# Substitutions in a minibinder against a DUF924 domain-containing protein

Target, a DUF924 domain-containing protein from Pseudomonadota: MIAEPEEIVRYWFEELSPKAWYGAPASVDAEITVRFGETYETLKDAVPPGCSTTLKACLAAILVLDQFPRNMFRGAPQAFATDAQALALSQRAIAEGLDMKLPPEKRCFVYIPFQHSEDLAVQRRSLELFTALGNPENLDFARRHEAIIARFGRFPHRNASLGRESTPEEEAFLKQPGSSF

Starting minibinder, 67 residues: RRLNVPPRVLDLLREIFAEMDRAGSPADREALRQLQREARRLILRGEYEEAERLIEEFLAEYRRRHA

Structure prediction before any mutation:
Amino acid sequence: MIAEPEEIVRYWFEELSPKAWYGAPASVDAEITVRFGETYETLKDAVPPGCSTTLKACLAAILVLDQFPRNMFRGAPQAFATDAQALALSQRAIAEGLDMKLPPEKRCFVYIPFQHSEDLAVQRRSLELFTALGNPENLDFARRHEAIIARFGRFPHRNASLGRESTPEEEAFLKQPGSSF
Amino acid sequence: RRLNVPPRVLDLLREIFAEMDRAGSPADREALRQLQREARRLILRGEYEEAERLIEEFLAEYRRRHA
Repeated sequence: MIAEPEEIVRYWFEELSPKAWYGAPASVDAEITVRFGETYETLKDAVPPGCSTTLKACLAAILVLDQFPRNMFRGAPQAFATDAQALALSQRAIAEGLDMKLPPEKRCFVYIPFQHSEDLAVQRRSLELFTALGNPENLDFARRHEAIIARFGRFPHRNASLGRESTPEEEAFLKQPGSSF
Repeated sequence: RRLNVPPRVLDLLREIFAEMDRAGSPADREALRQLQREARRLILRGEYEEAERLIEEFLAEYRRRHA
């Protein structure tokens, strides 16, 4: 029941509308969970050696480890549990030049794991990557993520999911529009 | 396709993943994977009540053995 990379990439870019990327309905959360849950568990335990050497397999693995958990585990700490694994794949893809073989609309998903990091240096790399990508909306999101990490050292909107106590400054920030994505 | 998964069934699927994270042996993890596969098969057929019952009964027994 392990999905092929082609199925994963087709699902994300062709079966879903782009609106689902930024505000998925519960039906999309359920569909990802049912269709790709076993694929997620397999990749979480061990990414196959060939995933980083084929373009489509690399992109698919990044989507499964970075994007799908946010649908599958909405509101829970598991939503973020594989972020470091996805980032490592993205770093390798960039080092090998695989990202540059993708059109910009797919390439941005190779870079998104950088903006999900709570490490400021990684956020600064995110800004470099999204500046080079050349899409103003993607860069705006990257700047907003970096600004939060520069200010708080973490994402306050994750505090509830992670069982982290918010500071008074974070509580005030969480009441503002744009405090989450 | 008409995949309209009831919220309770989605929550139960998420509990399987949580138990896999907590599983202390390869045998326990494999049993939970088999549960997930059977539940998926039922859900894709639209047999949501059966999937709910399957997961609930399995996890109740599983948790008794590991309490």

The site lay mainly along one target helix, running from the small, uncharged residues Ala30, Thr33, Val34 and Gly37 to a charged stretch formed by Glu38, Glu41, Lys44 and Asp45. Target residues Asn71, Met72 and Phe73 lay alongside. The binder covered this surface with two helices and its N-terminal loop.

All structures and changes in binding described here came from computation, and none was measured. Each design was compared with its parent, the best design up to that point.

Design 1. R40I replaced an arginine in binder helix 2 that lay against target Met1 and Val34 and hydrogen-bonded to the Val34 backbone. The modelled interface deteriorated sharply, and the parent was kept. Isoleucine still touched Val34, but the hydrogen bond and the Met1 contact disappeared, and binder Arg37 left target Glu38. Losing the backbone bond, which a hydrocarbon side chain cannot make, was probably a major cost.

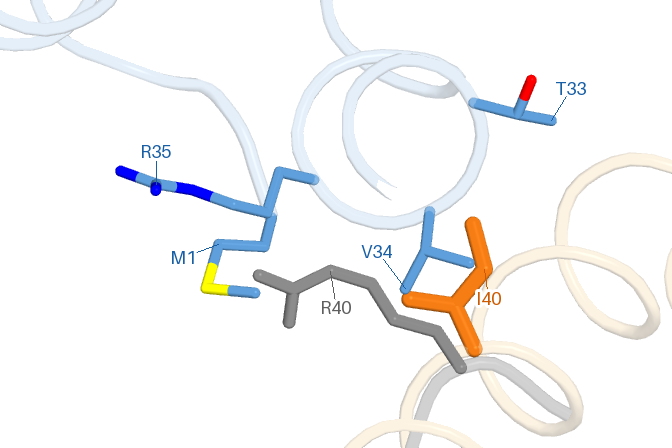
R40I, with the old side chain in gray, the new one in orange, and target Met1, Thr33, Val34 and Arg35 in blue. Here and below, any dashes link polar atoms that lie close in one sampled model; the text follows the consensus of the predictions, so the two can differ.

Design 2. R1M changed the first residue of the binder, which only grazed target Glu31. The calculation showed no clear preference, so the parent stayed. Methionine was just as loosely associated with Glu31, and binder Arg40 lost its contact with target Met1. The binder's terminus appeared to contribute little with either side chain.

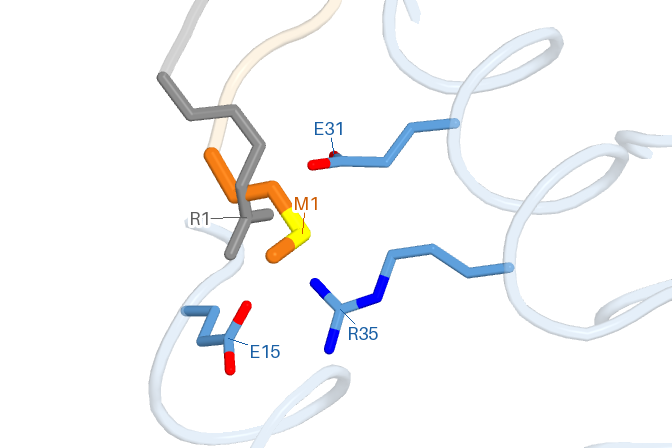
R1M, shown with target Glu15, Glu31 and Arg35.

Design 3. L10V shortened a leucine in binder helix 1 that rested on target Ala30 and Thr33. The modelled interface was about as good as before, and the substitution was not carried forward. Valine kept both contacts. Binder Leu13 reached target Val34, while binder Val5 and Leu44 lost their packing, suggesting that this patch could rearrange around a somewhat smaller nonpolar residue at little net cost.

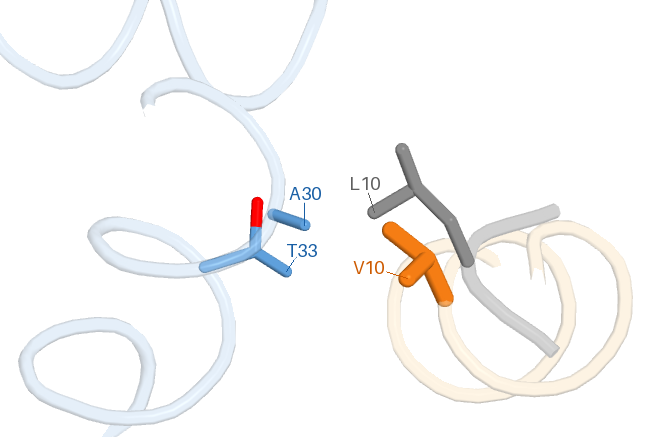
L10V beside target Ala30 and Thr33.

Design 4. R14L removed a helix 1 arginine that hydrogen-bonded to the backbone of target Asn71 and Met72. The calculation strongly disfavored it. Leucine settled against target Phe73 but made neither bond. Elsewhere, binder Asp21 gained a hydrogen bond to target Gln78, and binder Arg40 left target Met1. The new contacts apparently could not replace a long side chain able to donate hydrogen bonds to backbone carbonyls.

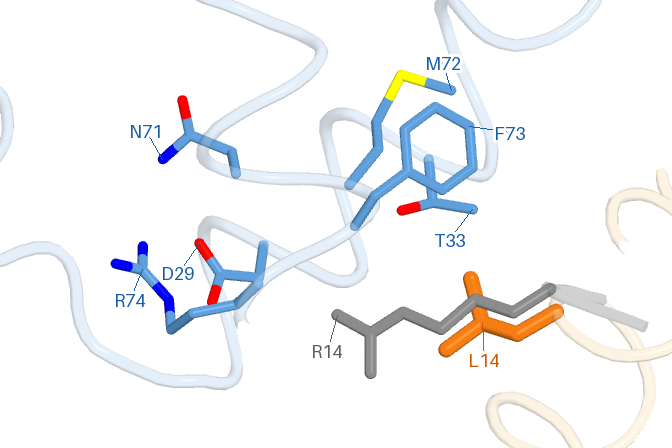
R14L with target Asp29, Thr33 and Asn71 to Arg74.

Design 5. L44V altered a helix 2 leucine in contact with target Val34. The result was essentially neutral in the calculation, and the starting design remained the parent. Valine scarcely reached Val34, so close packing here seemed dispensable. Binder Asp21 and Arg40 changed partners just as in design 4, which supported attributing that earlier loss to position 14 itself.

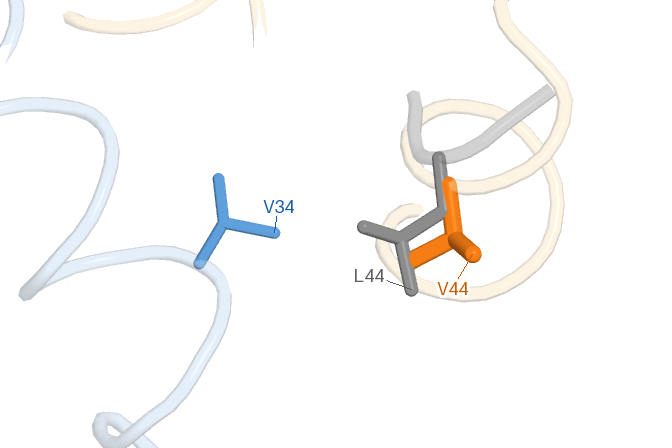
L44V next to target Val34.

Design 6. Q36R replaced a helix 2 glutamine that made only marginal contact with target Gly37 and Glu38. The modelled interface improved, and this design became the parent. Arginine lay against target Glu38 and Glu41, while binder Arg37 and Arg40 gave up their packing with target Glu38 and Met1, respectively. Greater reach and a positive charge probably suited this acidic surface, although Arg36 formed no salt bridge in this model.

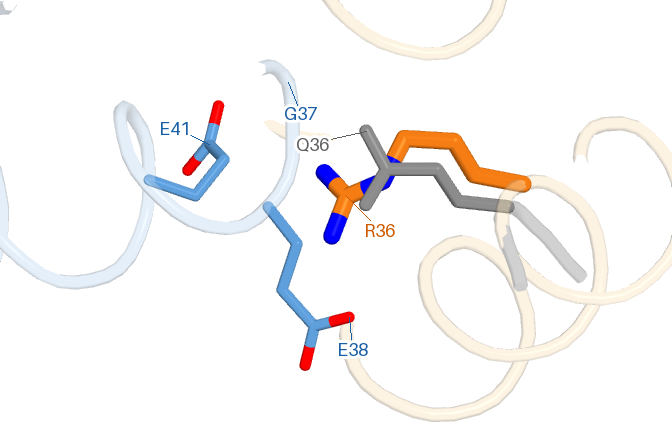
Q36R with target Gly37, Glu38 and Glu41.

Design 7. M20R exchanged a helix 1 methionine that touched target Glu41. It was favored by the calculation, giving a new parent that carried Q36R+M20R. Arginine preserved the packing and formed salt bridges with target Glu41 and Asp45. Binder Arg33 and Arg36 also gained bridges to target Glu38 and Glu41, respectively, and binder Asp21 no longer sat close to the like-charged Glu41. The gain likely reflected better charge pairing across the whole acidic stretch.

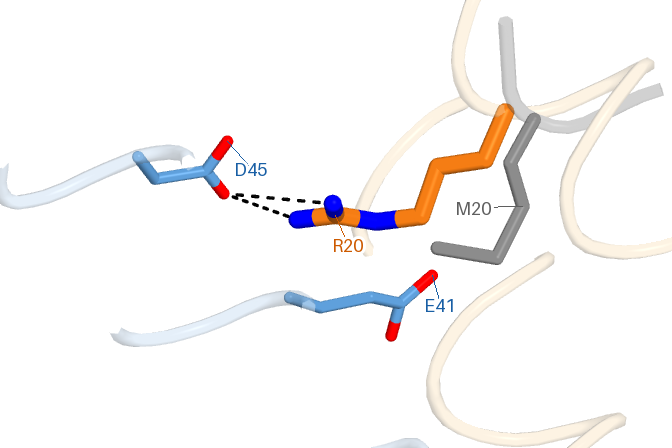
M20R with target Glu41 and Asp45.

Design 8. F17Q put glutamine in place of a helix 1 phenylalanine that contacted target Gly37, Glu41, Met72 and Phe73. This design was heavily disfavored by the calculation. The binder could not be placed reliably on the target, so no new contacts could be assigned. In the parent, the ring probably filled the space that glycine leaves open on the target helix, a role poorly served by a flexible polar side chain.

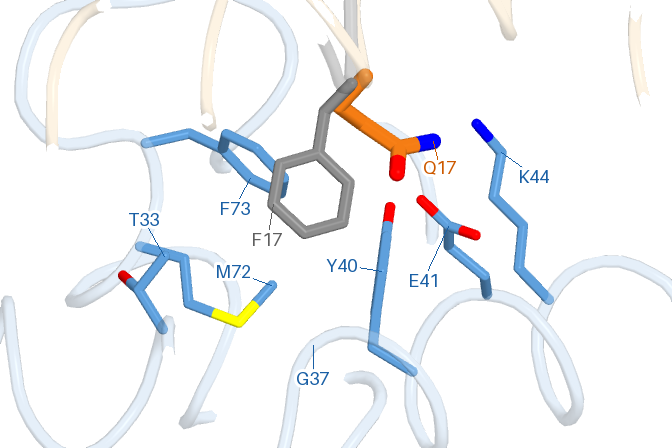
F17Q among target residues including Gly37, Tyr40, Glu41, Met72 and Phe73.

Design 9. I43A trimmed a helix 2 isoleucine that leaned on target Val34. The modelled interface deteriorated, and the parent was retained. Alanine still touched Val34, and binder Arg2 gained a salt bridge to target Glu31, so the contacts alone did not explain the decline. A methyl group may simply have buried less of the valine.

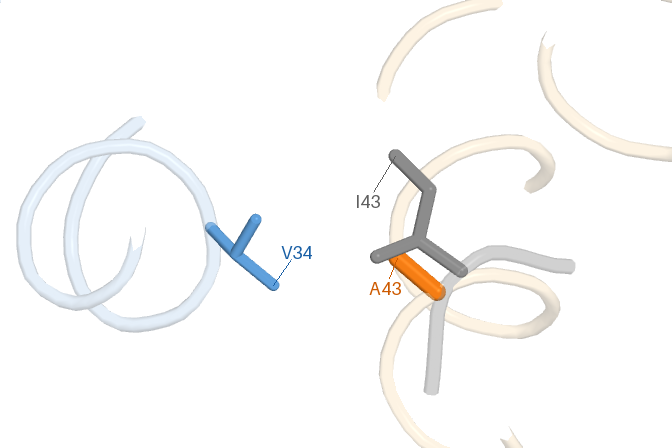
I43A beside target Val34.

Design 10. D21P changed a helix 1 aspartate that formed a salt bridge with target Lys44. A large deterioration of the modelled interface followed. Proline had no stable contact with the target. Binder Leu10 and Arg20 lost packing with target Thr33 and Glu41, binder Arg33 lost its bridge to target Glu38, and binder Arg14 approached the like-charged target Arg74. Both the missing Lys44 bridge and proline's tendency to distort helices may have contributed.

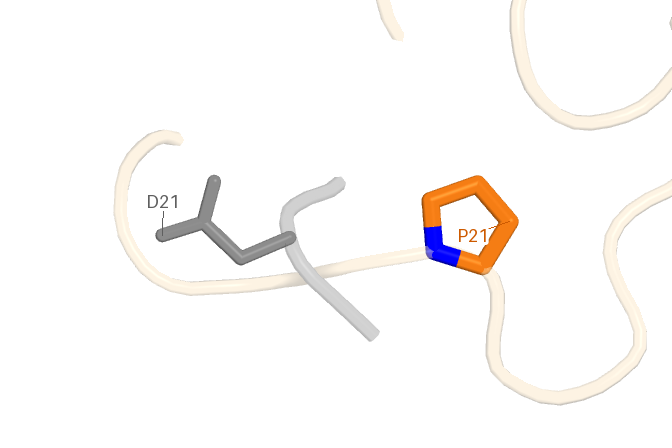
D21P, with the parent binder superimposed on the new pose and no target residue near enough to show.

Design 11. F17L placed leucine at the binder position where phenylalanine met target Gly37, Glu41, Met72 and Phe73. The calculation disfavored it by a wide margin. Leucine retained Glu41 and Phe73 but reached neither Gly37 nor Met72. Together with design 8, this suggested that nonpolar character was insufficient and that the size and flat shape of the ring mattered.

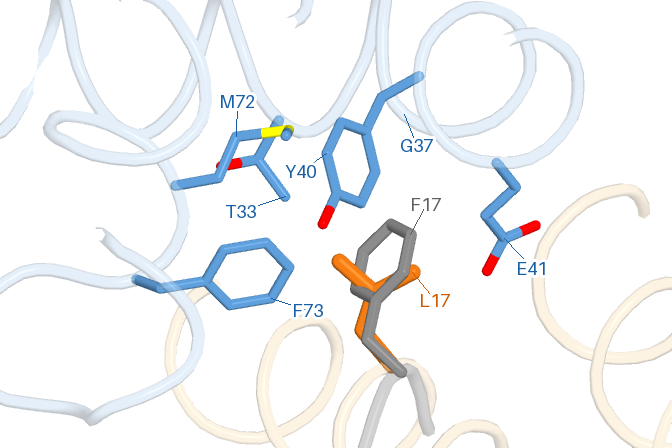
F17L with target Thr33, Gly37, Tyr40, Glu41, Met72 and Phe73.

Design 12. L10R introduced arginine where binder Leu10 covered target Ala30 and Thr33. The substitution was disfavored by the calculation. Arginine kept only the Ala30 contact. Binder Arg14 lost its hydrogen bond to the target Asn71 backbone, gaining one to the target Arg74 backbone and a contact with Phe73. A long, charged side chain probably fitted this small patch poorly and disturbed its neighbor one helical turn away.

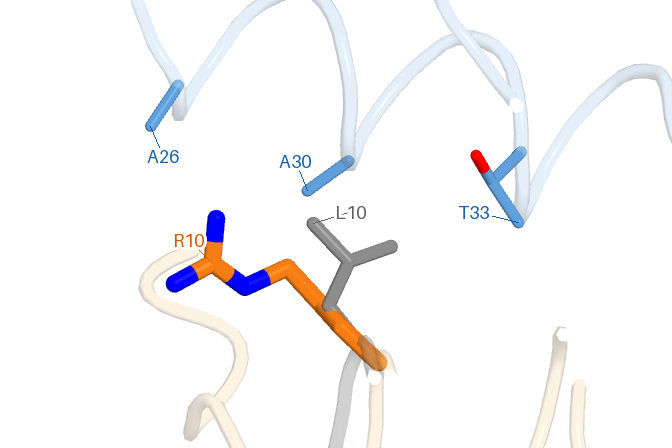
L10R near target Ala26, Ala30 and Thr33.

Design 13. D21W substituted tryptophan for the binder aspartate paired with target Lys44. The modelled interface deteriorated markedly. Tryptophan found no consistent partner, and although binder Glu19 took over the bridge to Lys44, binder Arg20 lost both its packing and its bridge with target Glu41. Binder Leu10 and Arg14 shifted as in design 10. Similar disruption by two very different residues suggested that the aspartate helped hold helix 1 in position.

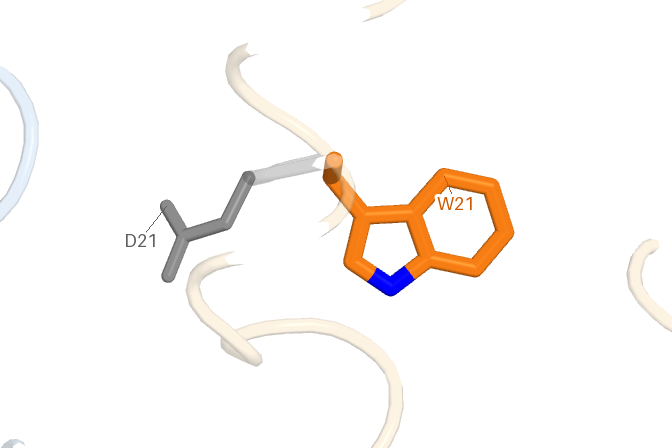
D21W, with the parent binder overlaid on the new pose and no target residue within drawing range.

Design 14. V5Y enlarged a valine in the binder's N-terminal loop that sat against target Ala30. It was strongly disfavored by the calculation. Tyrosine kept that contact and added target Val34, leaving the result unexplained by the contacts. The bulky ring may have been difficult to accommodate between the loop and the target helix.

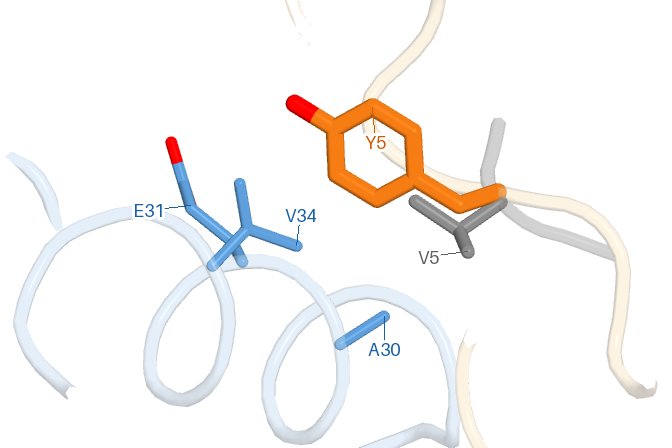
V5Y with target Ala30, Glu31 and Val34.

Design 15. L10A cut back the binder leucine that contacted target Ala30 and Thr33. The modelled interface deteriorated relative to the parent. Alanine only brushed Ala30, and binder Arg14 again lost its bond to target Asn71. New polar contacts from binder Arg2 to target Glu15 and Glu31 evidently did not compensate. Since valine had been tolerated in the starting design, position 10 seemed to need a nonpolar side chain larger than a methyl group.

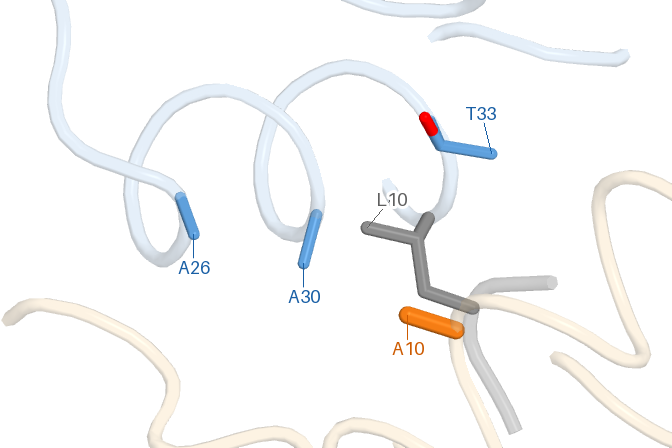
L10A near target Ala26, Ala30 and Thr33.

The best design overall was design 7, M20R+Q36R, which the calculation strongly favored over the starting binder and whose interface was predicted with confidence.

Final sequence: RRLNVPPRVLDLLREIFAERDRAGSPADREALRQLRREARRLILRGEYEEAERLIEEFLAEYRRRHA

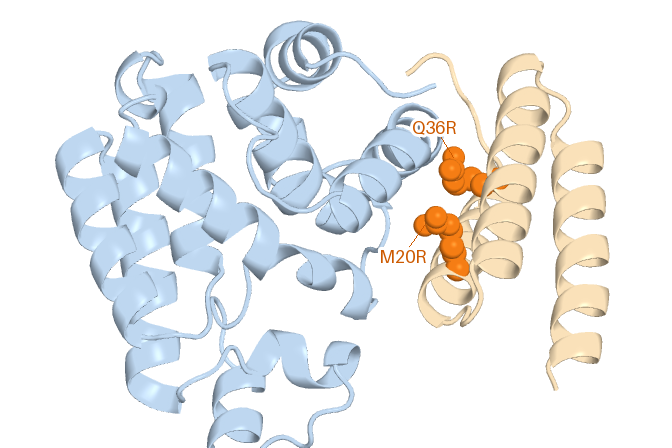
The final complex, with the target in pale blue, the binder in pale orange, and the M20R+Q36R side chains as orange spheres.

The predictions favored a binder with an aromatic ring at position 17, where phenylalanine spanned target Gly37, Glu41, Met72 and Phe73, and with arginines at positions 14 and 40 to hydrogen-bond to the target backbone. In the final model, binder Arg14 also paired with target Asp29. Facing target Glu38, Glu41 and Asp45, they favored long, positive side chains at binder positions 20 and 36, supported by Arg33 and Arg37, while position 21 was best left as an aspartate opposite target Lys44.

Over target Ala30, Thr33 and Val34, the calculation preferred medium-sized nonpolar binder residues: valine at 5, leucine or valine at 10, and isoleucine at 43. Positions 1 and 44 tolerated the one substitution tried at each. The changes predicted to weaken binding were replacing the Phe17 ring, trading the backbone-binding arginines for hydrocarbon, putting proline or tryptophan at 21, shrinking 10 or 43 to alanine, and introducing arginine at 10 or tyrosine at 5.